# Side-chain swaps in a minibinder for a zinc-ribbon protein

The target, a zinc-ribbon domain containing protein from Pseudomonadota: MTSPDTQERRLKESQLARARALVGIDTTDPNACVPAGAVMADPASLAHNNTYGRLPRFYVDVAIVCRNCGEEEVWPAPRQKWWYEVKKGDINIRAVLCRACRAAQKLRKAEARAASEAGLAKKKQRRGG

The starting design, a 63-residue minibinder: NIMLRMMLRYYQMKRASLERQPQPNFKRAVQGDEEAAEQGEKVLDQMEDADNQIELTQAKLAQ

Structure prediction before any mutation:
Amino acid sequence: MTSPDTQERRLKESQLARARALVGIDTTDPNACVPAGAVMADPASLAHNNTYGRLPRFYVDVAIVCRNCGEEEVWPAPRQKWWYEVKKGDINIRAVLCRACRAAQKLRKAEARAASEAGLAKKKQRRGG
Amino acid sequence: NIMLRMMLRYYQMKRASLERQPQPNFKRAVQGDEEAAEQGEKVLDQMEDADNQIELTQAKLAQ
């Protein structure tokens, strides 16, 4: 019987292996077949990159190494679409944070906003604002 | 195992439902709606969680 920790490790390795199998696909190639599970790119939403080179027709899962902690994990195609098309990420940059480091960053930013807002409110109270 | 198959069906249905939700949020977020951007990212988190649960449940059924 396999323990839960072993199953989670096996899951991660399986996900990475599937993503690595997709490495040879050129998502910018107009003649490439779109594989099952791919997420279609919206060229209008990638216009911020249109002067820099070729743009993808679709996204596929890729293996990434977290910029902060070095953990390897899959960067899913739907999250790539979100990053490039909504967050306007640079299409030539794949160095991203893993899910855990991304969550920690959001928490730190939320804490900083709360501290800044509390300081502003306190300053207003002292100055009558 | 009936329980595992019910869990698998639940996560698969949840994943399919989540696929339909990002489209309105994407459109508003691309136009600068910060609230829609946050909601879309939450949907992405939920999709990833559901995918993980589907695979874990499939692995348990294969044992």

The site was mostly helical, with a greasy patch formed by the target's Pro78, Trp82 and Val86 beside its positively charged Arg79, Arg99 and Lys106. The binder's first helix brought Phe26 and Val30 to the patch. Its second helix laid Leu44 against the target's Pro78, Arg79 and Trp82, and offered Glu41, Asp45, Glu48 and Asp49 to the positive charges. Farther along, the binder's Asn52, Glu55 and Leu56 met the target helix running from Gln7 to Arg18.

Nothing here was measured in a lab: all structures and effects on binding are computed predictions. A script chose the swaps, and each mutant was built from the best design so far and compared with it.

## L44M and D45E

The prediction placed L44M with D45E below the starting design. The binder's Met44 reached the same target residues as leucine had: Pro78, Arg79 and Trp82. Asp45 had formed a salt bridge with the target's Arg79 and rested against Arg99, whereas the longer Glu45 only grazed them. The binder's Met47 and Glu48 also lost contact with the target's Pro78 and Pro76, respectively. Both new side chains are more flexible and may have fitted less snugly, but the cost could not be assigned to either.

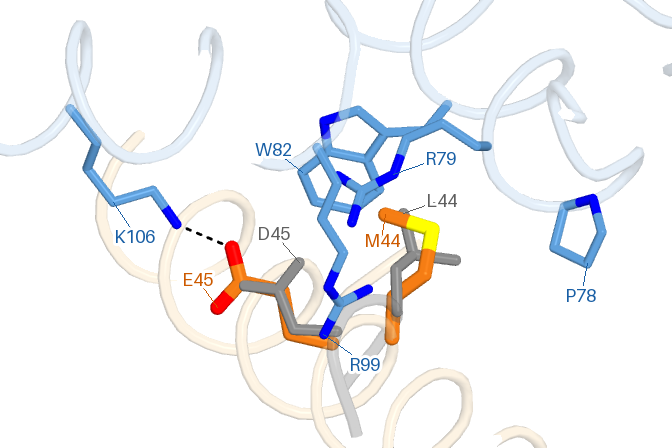
L44M and D45E beside the target's Pro78, Arg79, Trp82, Arg99 and Lys106, with old side chains in gray, new ones in orange and target residues in blue. Only one of the repeated predictions is pictured each time, with dashes for its possible hydrogen bonds; the text follows the consensus of the predictions, so the two can differ.

## L44Y

For L44Y, the computed effect on binding was unfavorable. The binder's Tyr44 still lay against the target's Pro78, Arg79 and Trp82. Elsewhere, Met47 came off the target's Pro78 and Asp45 gained a backbone hydrogen bond with the target's Arg99. These contacts did not clearly explain the drop, though a flat ring with a polar tip may suit this spot less well than a compact, branched leucine.

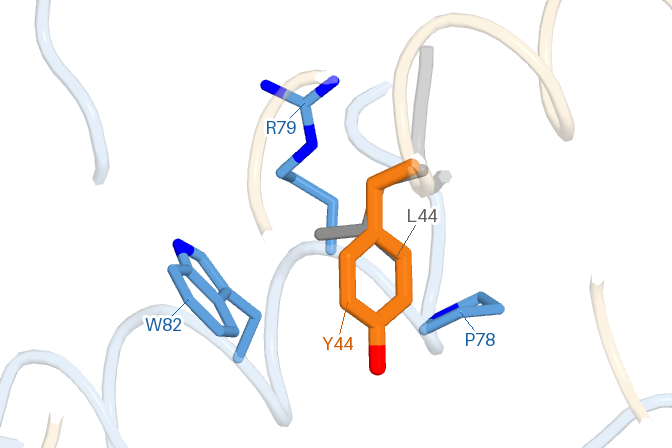
L44Y with the target's Pro78, Arg79 and Trp82.

## L44A and Q63K

The model said that L44A with Q63K greatly weakened the interface. It could no longer place the binder reliably, so there were no new contacts to read. Gln63, at the binder's tip, had only brushed the target's Thr2 and Gln7, while Leu44 had sat in the middle of the site. Trimming leucine to a methyl group was the likelier cause, although this pair could not establish that.

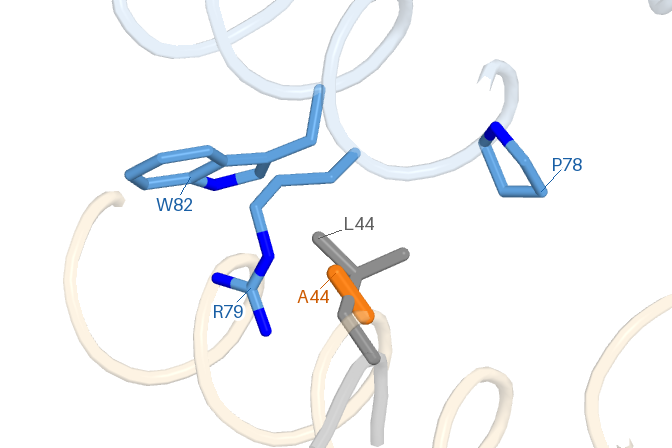
L44A with the target's Pro78, Arg79 and Trp82.

## A36E

A36E seemed to do little to predicted binding. Ala36, on the binder's second helix, had been at the fringe of the target's Trp82, and Glu36 found no lasting partner. A few contacts appeared elsewhere, including a backbone hydrogen bond between the binder's Ala37 and Trp82. The binder's Met47 again left the target's Pro78, suggesting that this contact mattered little. The glutamate probably faced solvent, and it was not kept.

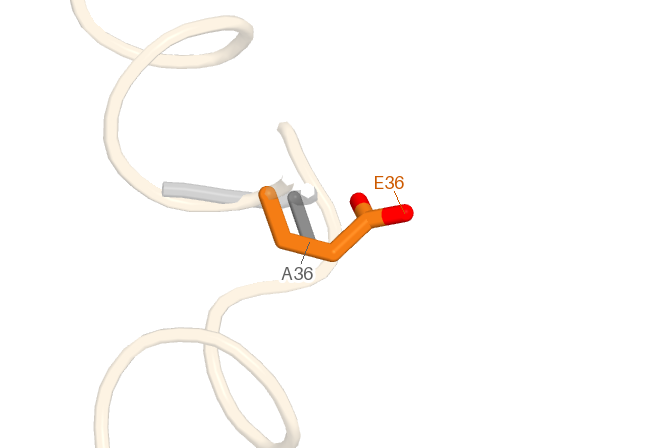
A36E, with no target residue near enough to be drawn.

## E48A and L56S

When E48A and L56S were evaluated together, the predicted effect was unfavorable. The binder's Glu48 had rested on the target's Pro76 and formed a salt bridge with Arg79; Ala48 merely skimmed Arg99. The binder's Leu56 had covered the target's Gln7, Glu8 and Leu11, and the small, polar Ser56 held none of them. A charge pair and a hydrophobic contact disappeared at once, and either could account for the decline.

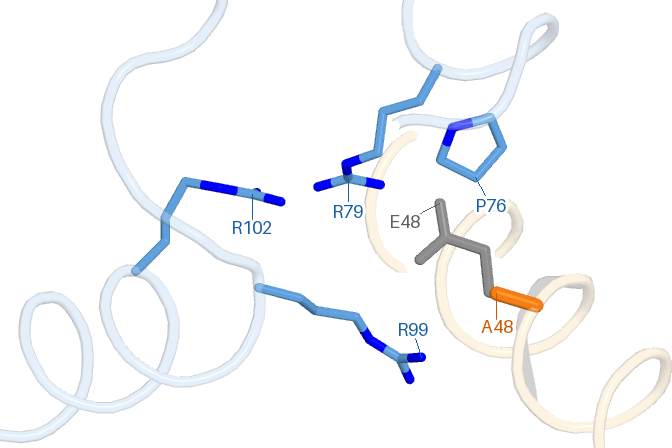
E48A with the target's Pro76, Arg79, Arg99 and Arg102.

## D45H

D45H came out level with the starting design in the prediction. The binder's His45 stayed against the target's Arg99 but gave up the salt bridge to Arg79. Meanwhile, the binder's Glu38 formed a salt bridge with the target's Lys106, and Glu48 settled against Arg79. Neighboring acids may have made up the difference, so a negative charge at position 45 looked dispensable here. The design retained Asp45.

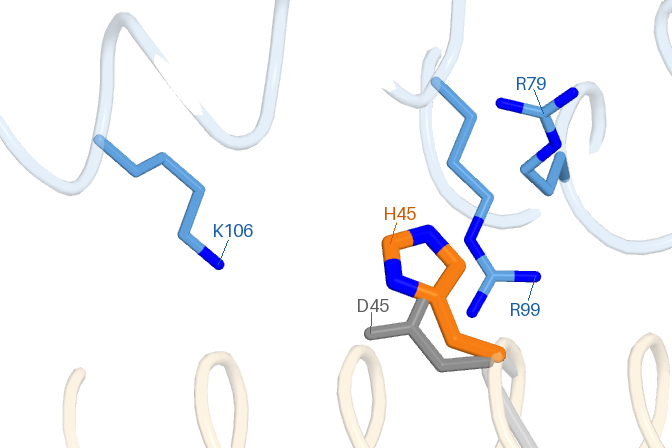
D45H with the target's Arg79, Arg99 and Lys106.

## L44G

For L44G, the predicted effect was strongly unfavorable. No trustworthy binding arrangement remained. Glycine removed the whole side chain that had lain against the target's Pro78, Arg79 and Trp82, and it also tends to destabilize helices. This time the swap stood alone. Together with the alanine, methionine and tyrosine mutants, it suggested that binder position 44 needed hydrophobic bulk, preferably in the shape of leucine.

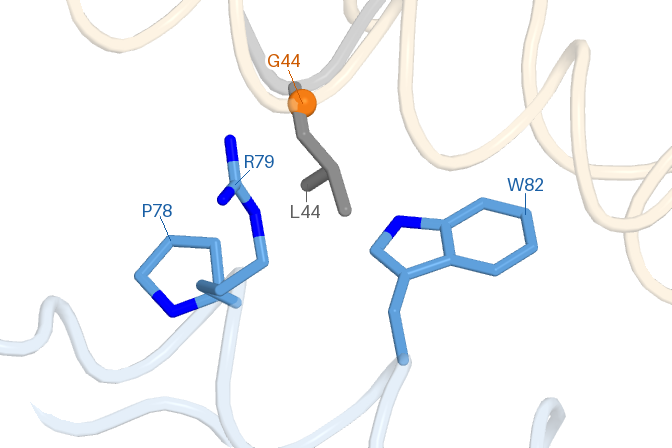
L44G with the target's Pro78, Arg79 and Trp82.

## K60R

According to the model, K60R left the interface about as strong as before. Near the end of the binder's second helix, Lys60 had just reached the target's Gln7, and Arg60 formed a hydrogen bond with it. An exposed hydrogen bond often earns little, because water can satisfy the same groups. The swap was not carried forward.

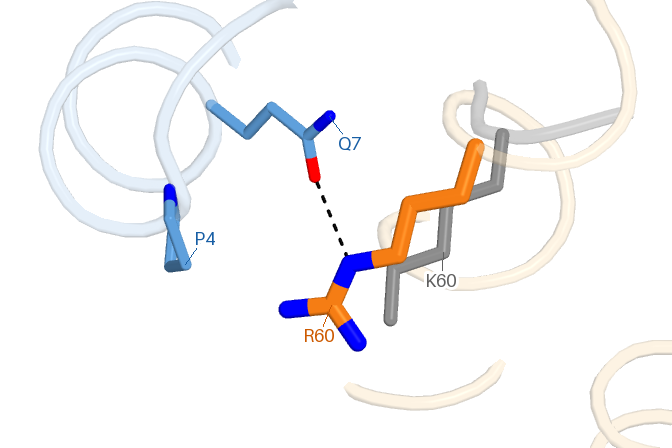
K60R with the target's Pro4 and Gln7.

## A37P and E48D

A37P with E48D appeared to hurt predicted binding badly. The model found no convincing way to dock this mutant. The binder's Ala37 had sat against the target's Trp82, and proline, lacking a backbone NH, could have distorted the second helix there. Asp48 kept the charge of Glu48 but had less reach toward the target's Pro76 and Arg79. Either swap could have contributed.

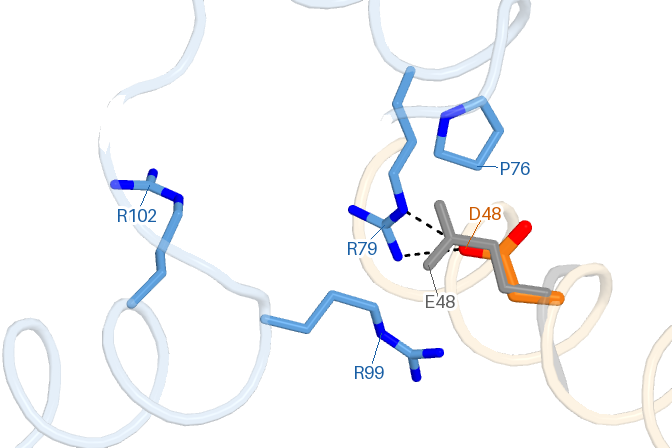
E48D with the target's Pro76, Arg79, Arg99 and Arg102.

## A29L and E41F

The computed verdict on A29L with E41F was strongly unfavorable. Again, the binder's position was too uncertain to give contacts. Its Ala29 had lightly touched the target's Trp82 and Val86, where leucine might have been crowded. Its Glu41 had lain against Trp82 while forming salt bridges with the target's Arg79 and Lys106. Phenylalanine cannot form those bridges, a plausible cause that this pair did not isolate.

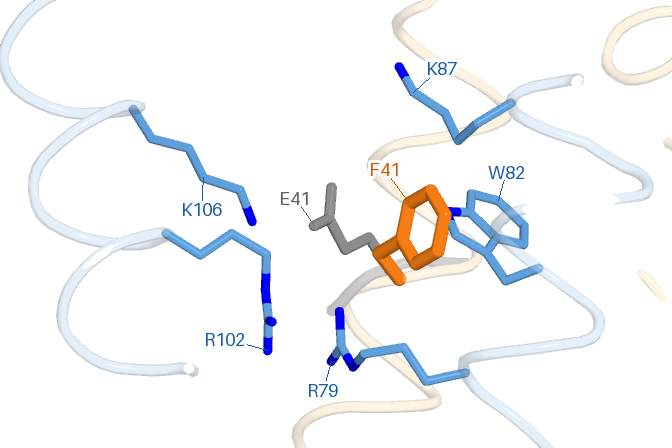
E41F, with the mutant laid onto the earlier design's pose, beside the target's Arg79, Trp82, Lys87, Arg102 and Lys106.

## F26H and A29G

The prediction placed F26H with A29G above the starting design, making it the best design so far. In the binder's first helix, Phe26 had leaned on the target's Lys81, Trp82 and Val86, yet His26 only brushed Lys88. Gly29 lost alanine's faint contacts. In exchange, the binder's Pro24 met the target's Val86, and Ala37 gained a backbone hydrogen bond with Trp82. Smaller residues may have let the binder settle differently, though neither swap could take the credit alone. Both were carried forward.

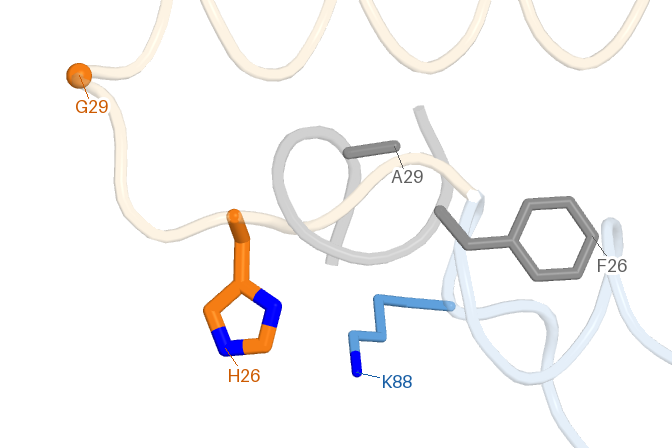
F26H and A29G, with the old binder laid onto the new pose, beside the target's Lys88.

## G40A and Q58E

For G40A with Q58E, the modelled effect on binding was a large loss. The binder's Gly40 had been just within reach of the target's Trp82, while Ala40 met Trp83 in a shifted pose. The binder's Ala37 and Glu41 lost their hold on Trp82, and new contacts, such as a salt bridge from its Glu19 to the target's Arg79, apparently did not compensate. Position 58 stayed clear of the target throughout. The added methyl at position 40 may have lacked room, but it was not tried alone.

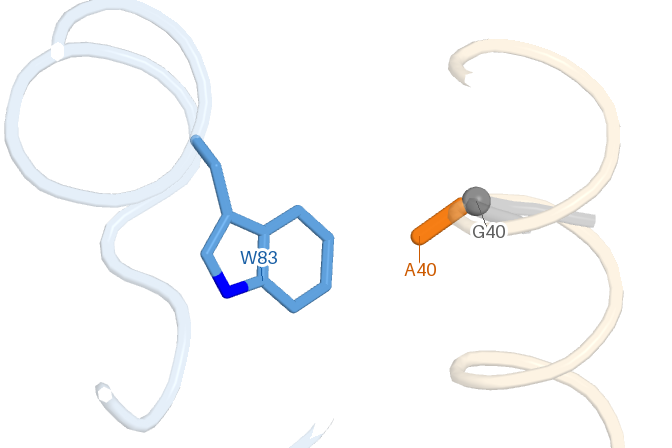
G40A, with the old binder laid onto the new pose, beside the target's Trp83.

## P24E

The model said that P24E strengthened the interface, and this mutant became the best design so far. The binder's Pro24 had touched the target's Val86, while Glu24 had no consistent partner. However, the binder's His26 now lay against the target's Lys81 and Glu85 and formed a hydrogen bond with Glu85. The benefit thus looked indirect: removing a rigid proline from the first helix may have let the histidine reach those partners.

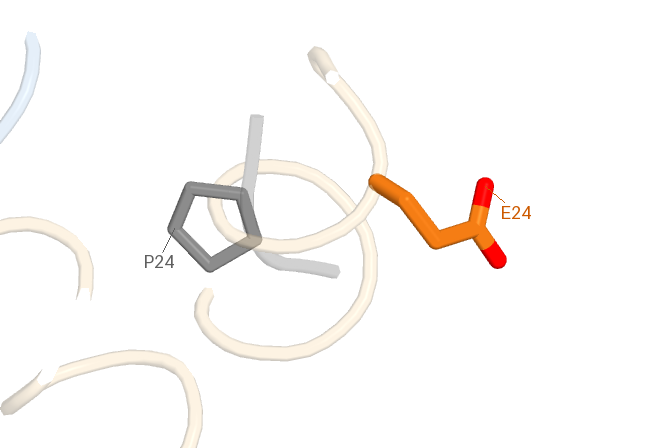
P24E, with the old binder laid onto the new pose and no target residue near enough to be drawn.

## E41W and D45I

E41W with D45I seemed to hurt a great deal in the prediction. By now, the binder's Glu41 formed salt bridges with the target's Arg79, Arg102 and Lys106, and Asp45 with Arg79 and Arg99. Trp41 lay against the target's Arg79 and Trp82 but could not pair with a charge, and Ile45 only grazed Arg99. The binder's Asp49 also lost its salt bridge to Arg99, and Leu56 came off the target's Leu11. Hydrophobic side chains were probably poor partners for this positive cluster. Histidine's earlier tolerance at position 45 made Glu41 the likelier loss to matter.

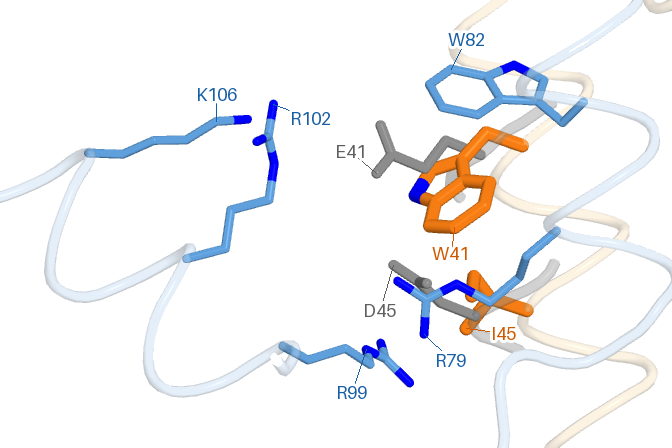
E41W and D45I with the target's Arg79, Trp82, Arg99, Arg102 and Lys106.

## I2M and P22G

Evaluated together, I2M and P22G were predicted to favor binding, and the mutant became the best design so far. Both positions lay in the binder's first helix, and neither held on to the target before or after. The contacts therefore did not explain the gain. Replacing another proline might have relaxed the helix, but that remained a guess.

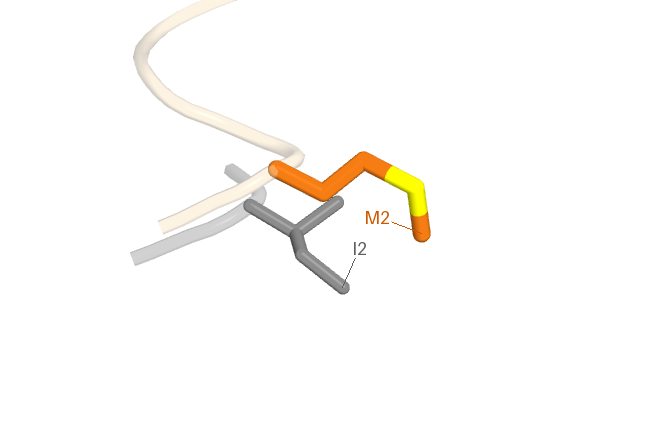
I2M, with no target residue near enough to be drawn.

## H26W and E41Q

The prediction put H26W with E41Q below the best design so far. Like His26, the binder's Trp26 touched the target's Lys81 and Val86 and formed a hydrogen bond with Glu85; it also reached the target's Asp42, while the binder's Val30 left the target's Ser45. Gln41 stayed against the target's Trp82 but lost the salt bridges to Arg79, Arg102 and Lys106. Glutamine is nearly glutamate's shape without its charge, which pointed to the charge as important, although the bulky tryptophan may have shared the blame.

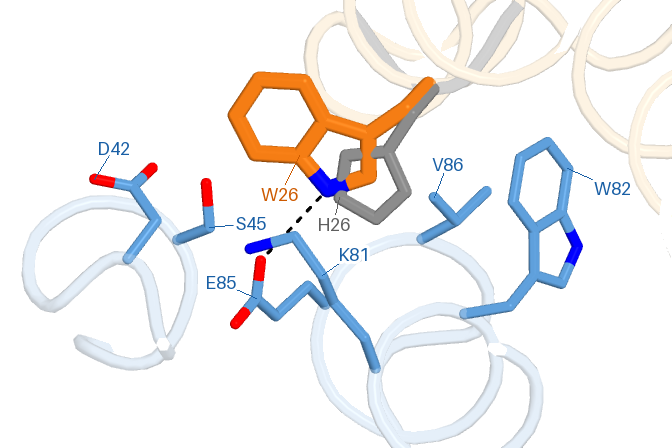
H26W with the target's Asp42, Ser45, Lys81, Trp82, Glu85 and Val86.

## E41K and K60E

For E41K with K60E, the predicted effect was strongly unfavorable. The model could not settle on a bound structure. Lys41 put a positive charge where the binder had faced the target's Arg79, Arg102 and Lys106, while Glu60 replaced a residue that had scarcely reached the target's Gln7. Repulsion at position 41 was the more plausible explanation, though both charges were reversed together.

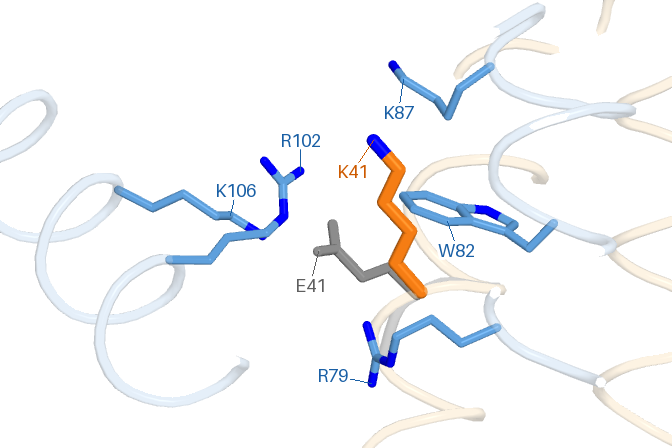
E41K, with the mutant laid onto the earlier design's pose, beside the target's Arg79, Trp82, Lys87, Arg102 and Lys106.

## The best design overall

The best design carried I2M, P22G, P24E, F26H and A29G, all in the first helix. It was predicted to bind far better than the starting design, with a confidently modelled interface.

Its sequence: NMMLRMMLRYYQMKRASLERQGQENHKRGVQGDEEAAEQGEKVLDQMEDADNQIELTQAKLAQ

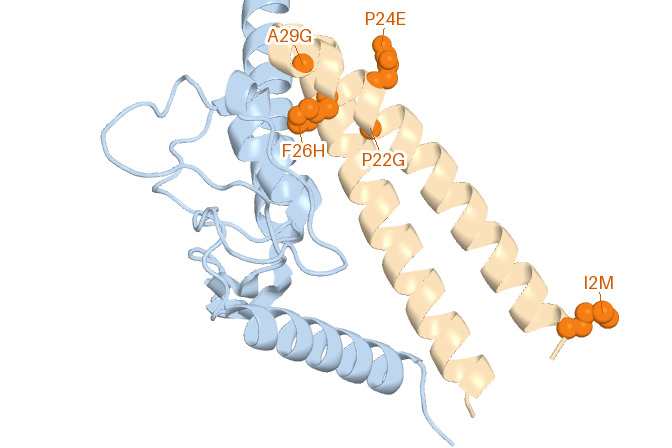
The whole final complex, with the target in pale blue, the binder in pale orange and the side chains that differ from the start as orange spheres.

## What this target wants

The predictions favor a binder whose second helix holds leucine at position 44, against the target's Pro78, Arg79 and Trp82, and glutamate at 41, facing Arg79, Arg102 and Lys106. Every mutant that changed either position fell behind, although position 41 was never changed alone. The binder's Asp45, Glu48 and Asp49 complete the acidic face opposite the target's Arg79 and Arg99, with histidine tolerated at 45. The binder's Asn52, Glu55 and Leu56 supply a hydrogen bond to the target's Gln15, a salt bridge to Arg18 and hydrophobic cover for Leu11.

Near the target's Trp82, the predictions lean toward small residues at binder positions 29, 37 and 40, on evidence from paired swaps. In the first helix, they favor a His26 that can reach the target's Glu85, and alternatives to proline at 24 and perhaps 22. They argue against shrinking Leu44 or making it aromatic, neutralizing or reversing the charge of Glu41, and putting proline into the binder's second helix.